Antibody Fv variants against a DNA packaging protein

The starting design is an antibody Fv directed at a DNA packaging protein.

Target: MSVTTEDLKRALRISHNEDDAMLSAYLLTAKQFVISAVDQTLTDENFGDDPRFDFAVSLLAQHWYINRGVDGATYVPDSVVSMIQQLRGVDYATGK

Starting design: VH: QITLKESGPTLVKPTQTLTLTCTVSGFSLTDRRVHWIRQPPGKALEWLGVIRTKGYVVYNAAFMSRLTITKDNSKNQVVLTMNNMDPVDTATYYCARIAEGGTELAYWGQGTLVTVSS VL: DIQMTQSPSSLSASVGDRVTITCKASQDILIFVAWYQQKPGKAPKLLIYDGSNRFTGVPDRFSGSGYGTDFTFTISSLQPEDIATYFCQQDSGFLYTFGQGTKLEIK

Folding the sequences together gives this model.
């Protein structure tokens, strides 16, 4: 089960809907970022329900949301880097 | 102890096919992918490809038309075959394995120099 | 493909000197660079991964830093046994590319 906008709002303790479009954009972007950092030949379907993938995506989206007004907030959190490194070691099935 | 060792011919004539074998120990080919990398004398390392645990291969596009990587899990062997060898393919050929939990190439074979000349 | 441009191509330094080698990636690779030492006739030896992490058994004098496209490898106090060629590598999982190397000599 992939991370949803509602999951992200719960983690950020957001009780309103005014940022839903922004949160969805951050979530999509974080997903694409993590996939590319692990293996640019994969899609989110290759990861299935891997909790390391979901965790990395969620944390990165939260990081970007929290720091959205801060110049230079482009660094990837250490916990996200650790998950990416672990995911890189996994041989996911890929289509030809 | 994790080891990889390349074996095969050290001299190949132009147009011939090169076959190299990487024999691994200390891990199973069902658990870890194996990479092939080469290094022309005095030049940068060139990544050739990787065979994944389930047998799928990703090739460097520059070599994919003449490169085949296969394996036999029960024999602990990964085999590189490169067709139509040319003198520019003269290089030391390595097989290598990633670190645990990462993609960095932590374990390398000693390498084998393959010279392509008439 | 991501190109890794390394400088300098050769370097001569004295024992005890601080040595710095740089590597530039043709596109943003975050922290995902590795550094290798290679002695003549030997396979490369991994020193640094993910930009700054020392691999098991690597002495503290070896370090790495950088983010994005510009990466630095440093030997804080050069030792006689550090004579080797050093390579950077972008670590994208399957499509590795390597710098051309820096040959380090002791004068």

All structures and outcomes here are computed predictions, not measurements. HC and LC mark the binder's heavy and light chains, each numbered sequentially.

At the start, HC Arg33 and Arg52 form salt bridges with target loop residues Asp91 and Asp39, respectively, and HC Thr53 hydrogen-bonds to target Asp91. LC Leu30, Ile31 and Phe32 cover a largely helical patch including target Phe33, Val81 and Ile84. Both chains meet target Arg88.

With HC Arg52Glu and LC Asp91Gly, predicted binding weakens. The original residues pair with target Asp39 and Arg88, respectively. The variant cannot be placed reliably, but losing both salt bridges and putting an acid beside an acid are plausible costs.

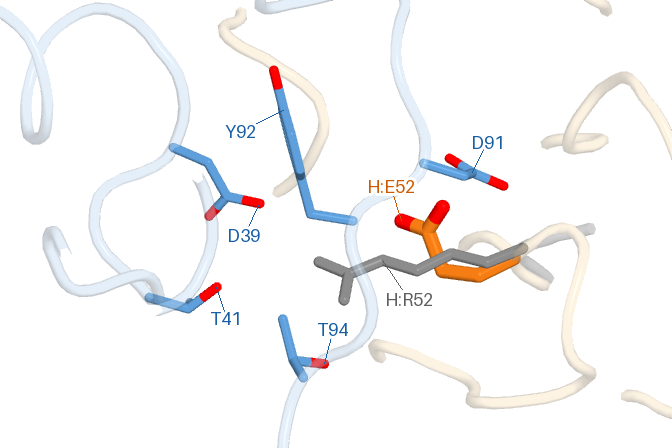
HC Arg52Glu overlaid on the earlier pose, with the old side chain gray, the new one orange, and target residues including Asp39 and Asp91 blue. Each close-up shows one of several predicted models, with close polar atoms joined by dashes; the text goes by what most predictions agree on, which may be fewer bonds.

The HC Arg52Tyr and Thr103Val variant is predicted to outperform the starting design and becomes the baseline. HC Tyr52 hydrogen-bonds to target Asp39 in place of the salt bridge, while HC Val103 keeps threonine's packing against target Arg88 without the hydroxyl. Either mutation could supply the gain.

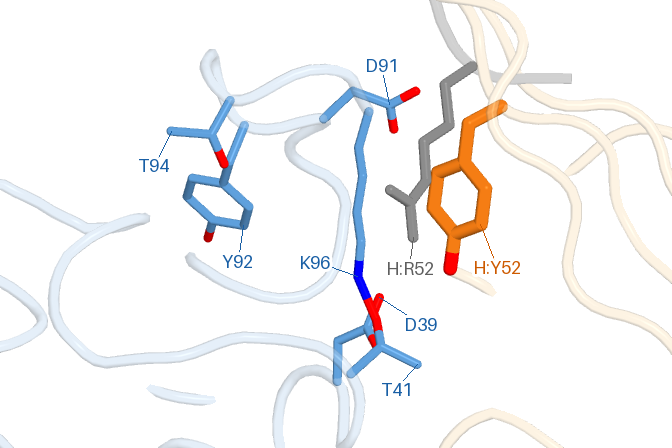
HC Arg52Tyr near target Asp39, Asp91 and Lys96.

Modeling places HC Ile98Thr with Gly101Ser about level with the baseline, which stays. HC position 98 has no consistent contact before or after, and HC Ser101 only grazes target Gln85 and Gly89, as glycine does.

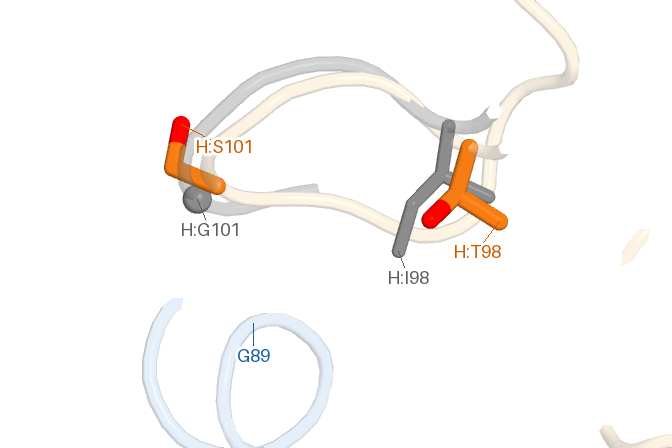
HC Ile98Thr and Gly101Ser with target Gly89.

When HC Tyr52Phe and LC Gly51Ser are modeled, the complex is greatly destabilized and its arrangement is uncertain. Phenylalanine lacks the hydroxyl that bonds to target Asp39. LC Gly51 has no regular target contact, but adding a side chain could strain its loop.

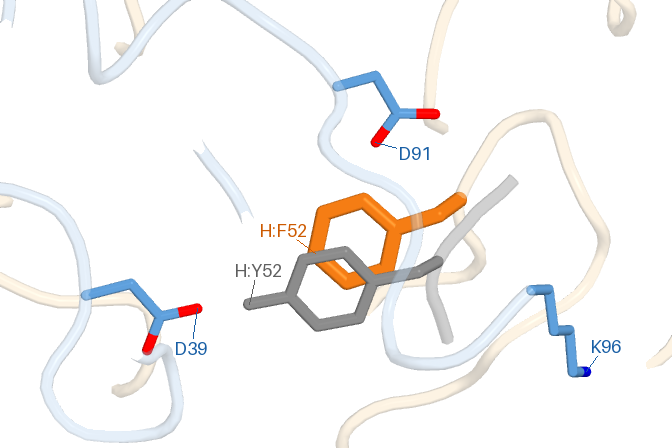
HC Tyr52Phe near target Asp39, Asp91 and Lys96.

The HC Lys54Tyr and Val58Asn variant is a much weaker predicted binder. In the baseline, HC Lys54 lies against target Lys96 and HC Val58 brushes target Thr41. The ring may fit poorly where flexible lysine sits, though there is no dependable structure to check.

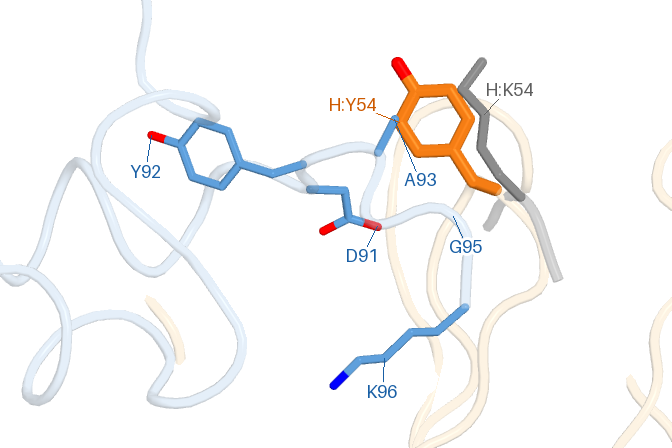
HC Lys54Tyr near target Tyr92, Ala93 and Lys96.

With HC Lys54Val alone, predicted binding drops. Packing shifts from target Lys96 to Ala93, suggesting that a short, branched side chain cannot replace lysine's flexible reach.

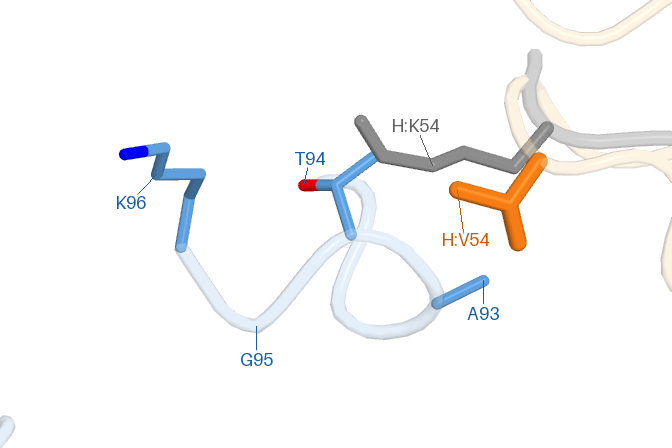
HC Lys54Val near target Ala93 and Lys96.

The LC Ile31His variant is expected to underperform the baseline by a wide margin. Isoleucine rests on target Val81 and Gln85. Histidine yields no trustworthy pose, and its flat, polar ring probably suits this helical surface less than an aliphatic group does.

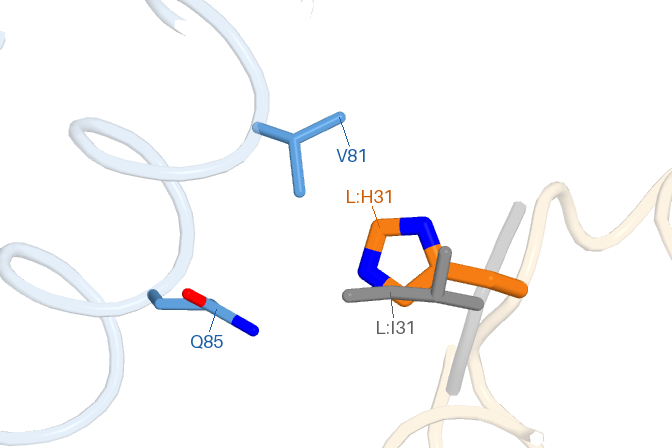
LC Ile31His beside target Val81 and Gln85.

Prediction puts LC Phe32Leu with Gly51Ser far below the baseline. The phenylalanine ring spans target Ile84, Gln85 and Arg88, and leucine may cover less of them. The geometry is unresolved, however, and LC Gly51Ser, shared with an earlier large loss, could also be responsible.

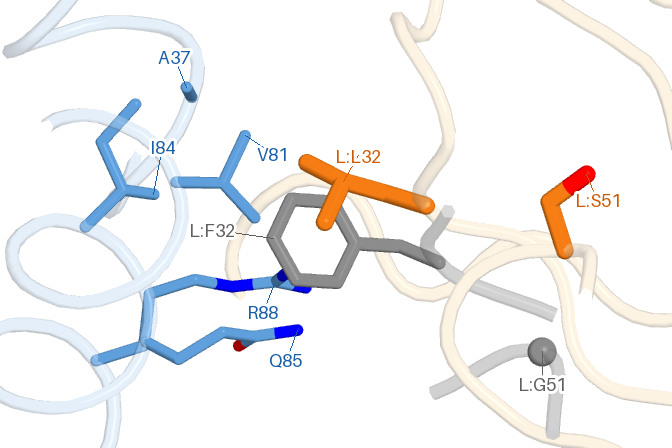
LC Phe32Leu and Gly51Ser with target Ile84, Gln85 and Arg88.

When HC Tyr52His and Tyr56Asn are modeled, the complex is destabilized. The shorter histidine scarcely reaches target Asp39, and asparagine loses tyrosine's faint contacts with target Thr41 and Gly95. The salt bridge from HC Arg33 to target Asp91 also disappears, so the disturbance extends beyond the mutated residues.

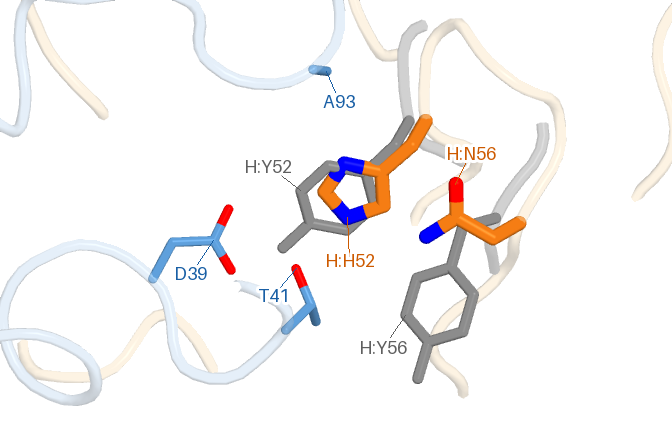
HC Tyr52His and Tyr56Asn near target Asp39 and Thr41, with the old binder overlaid on the new pose.

The HC Tyr52Glu and LC Ser92Val variant is predicted to bind far more weakly, with no clear placement. Glutamate likely repels target Asp39, tyrosine's hydrogen-bond partner. LC Ser92 bonds to target Arg88 through its own backbone, which valine retains but might displace.

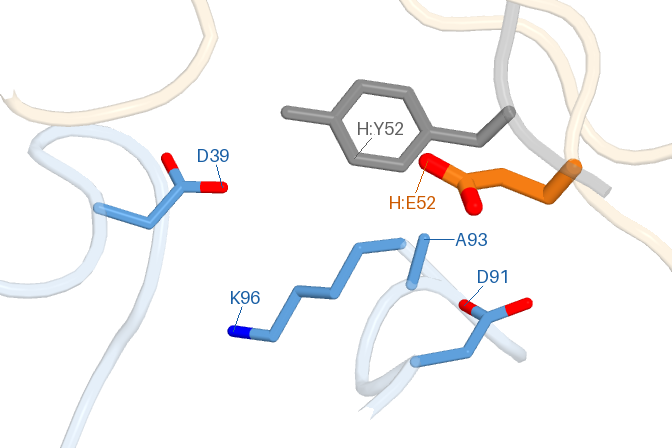
HC Tyr52Glu near target Asp39 and Asp91.

With HC Tyr52Leu and LC Asp50Asn, predicted binding falls sharply. Leucine cannot hydrogen-bond to target Asp39, and neutral asparagine may be a poorer partner than aspartate for target Gln85. An uncertain pose leaves both explanations open.

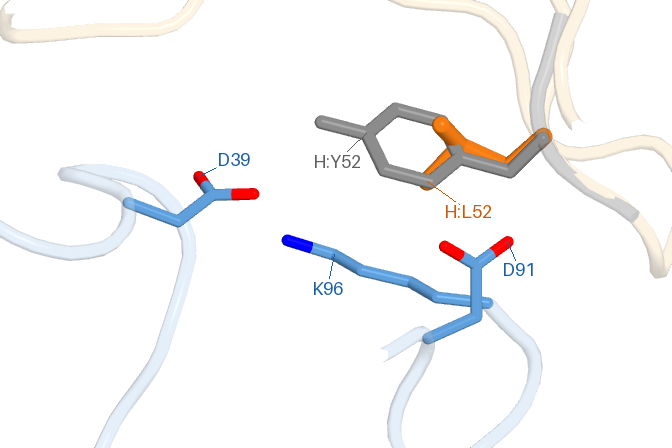
HC Tyr52Leu overlaid on the earlier pose, near target Asp39, Asp91 and Lys96.

The HC Thr53Tyr and LC Phe32Ser variant trails far behind the baseline in computed binding. Threonine holds target Asp91 through both backbone and side chain, where tyrosine may be too bulky. Serine offers little of phenylalanine's surface for the target helix. No reliable structure separates these effects.

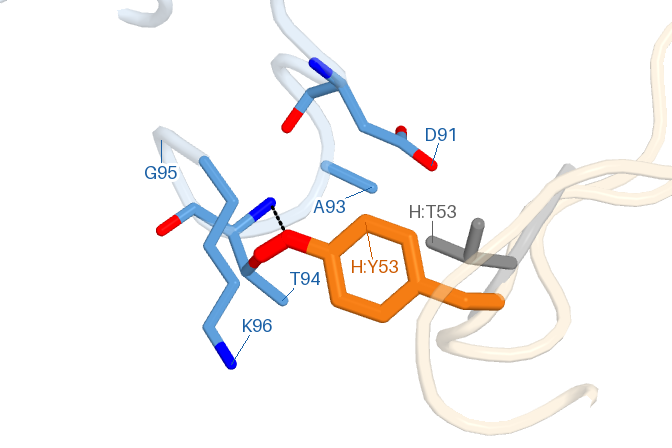
HC Thr53Tyr near target Asp91, Ala93 and Thr94.

Modeling places HC Gly101Gln with LC Leu30Ile far above the baseline, and both are carried forward. Where glycine hardly makes contact, glutamine hydrogen-bonds to the backbone of target Gln85, Gln86 and Arg88, apparently capping the end of the helix. LC Ile30 keeps target Phe33 but gives up Val76. Elsewhere, HC Arg33 gains a salt bridge to target Asp39 and packing against Gly89, while LC Ile31 loses target Gln85.

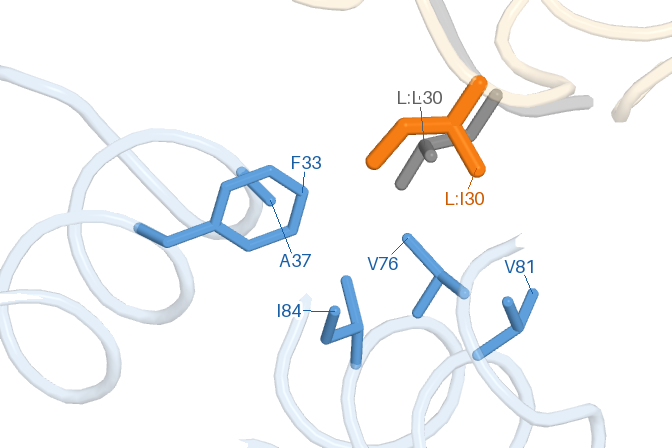
LC Leu30Ile near target Phe33 and Val76.

When HC Gln101Leu is modeled, the complex is strongly destabilized. Leucine is similar in size but lacks the amide, and the bonds to the target backbone vanish. HC Arg33 also loses its new contacts with target Asp39 and Gly89. This single mutation points to glutamine as a major source of the preceding gain.

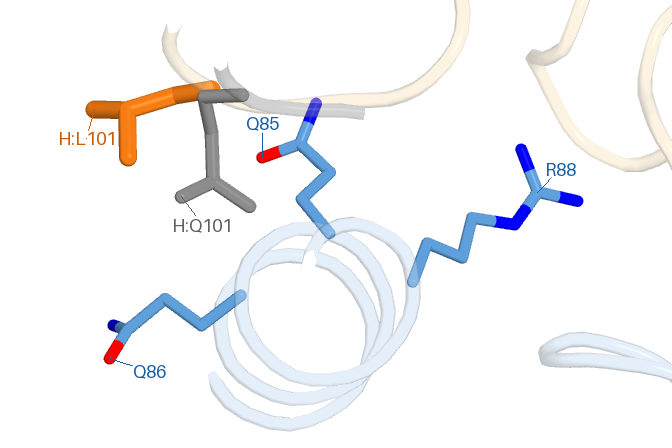
HC Gln101Leu near target Gln85, Gln86 and Arg88.

The HC Arg33His and LC Phe94His variant is a far weaker predicted binder. Arginine bridges target Asp39 and Asp91, whereas HC His33 finds no lasting partner. LC His94 trades packing against target Gln40 for glancing contacts with Asp39 and Thr41. HC Tyr52 and Thr53 lose hydrogen bonds too, suggesting an interdependent network.

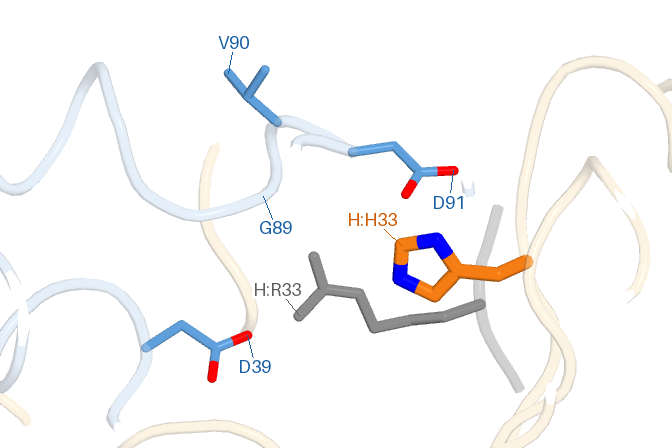
HC Arg33His near target Asp39 and Asp91.

With HC Arg33Glu and LC Asn53Tyr, predicted binding weakens greatly and no dependable pose emerges. Reversing the charge between two target aspartates is the likelier cause, since LC Asn53 only skims target Gln85, although tyrosine's bulk could contribute.

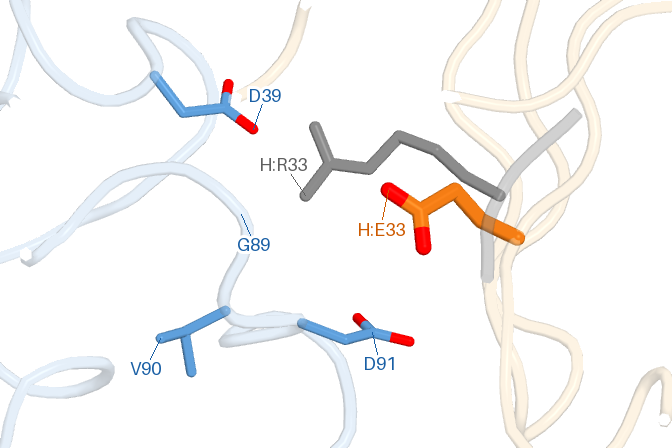
HC Arg33Glu near target Asp39 and Asp91.

The HC Arg33Asn and LC Ile30Thr variant is expected to fall far short of the baseline. Its placement is uncertain, but asparagine cannot form arginine's salt bridges, and threonine offers target Phe33 less nonpolar surface than isoleucine does.

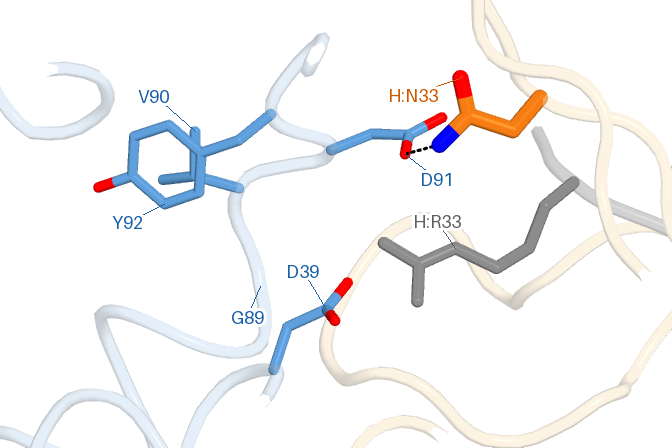
HC Arg33Asn near target Asp39, Gly89 and Asp91.

Prediction places LC Leu95Pro above the baseline, and it is kept. Neither residue consistently touches the target here, so direct contacts do not explain the gain. Proline may stiffen its loop, and LC Ile31 regains its packing against target Gln85.

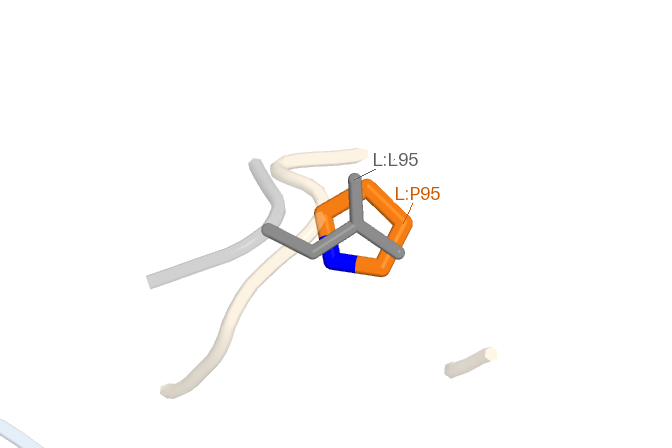
LC Leu95Pro, with no target residue close enough to show.

The best design carries HC Arg52Tyr, Gly101Gln and Thr103Val with LC Leu30Ile and Leu95Pro. It has a confidently modeled interface and is predicted to bind far better than the start.

Final design: VH: QITLKESGPTLVKPTQTLTLTCTVSGFSLTDRRVHWIRQPPGKALEWLGVIYTKGYVVYNAAFMSRLTITKDNSKNQVVLTMNNMDPVDTATYYCARIAEQGVELAYWGQGTLVTVSS VL: DIQMTQSPSSLSASVGDRVTITCKASQDIIIFVAWYQQKPGKAPKLLIYDGSNRFTGVPDRFSGSGYGTDFTFTISSLQPEDIATYFCQQDSGFPYTFGQGTKLEIK

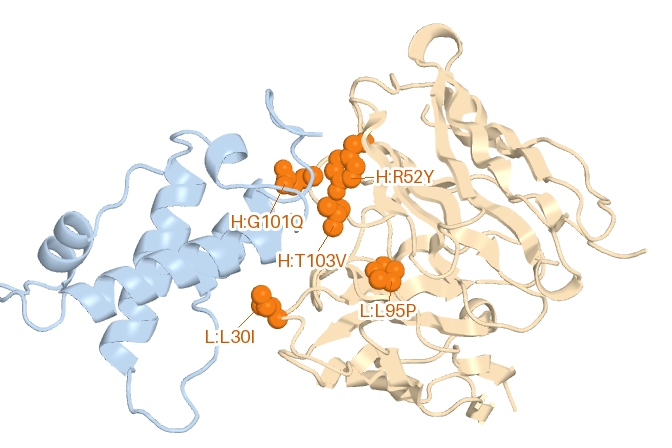
The final complex, with the target pale blue, the binder pale orange and the mutated side chains as orange spheres.

At the target's acidic loops, the predictions favor positive charge and hydrogen-bond donors: arginine at HC 33 between target Asp39 and Asp91, supported by tyrosine at HC 52 and threonine at HC 53. Nearby, HC 54 does better with lysine than with valine. At the end of the target helix, they favor glutamine at HC 101, whose amide reaches the backbone.

Across target Phe33, Val81 and Ile84, they favor aliphatic side chains at LC 30 and 31 and an aromatic ring at LC 32. The best model also keeps aspartates at LC 50 and 91 for target Gln85 and Arg88, and benefits indirectly from proline at LC 95.

Single mutations argue most directly against leucine at HC 101, histidine at LC 31 and valine at HC 54. Paired mutations suggest, less certainly, avoiding acids near the target aspartates, replacements for HC Arg33, smaller residues at LC 32 and serine at LC 51.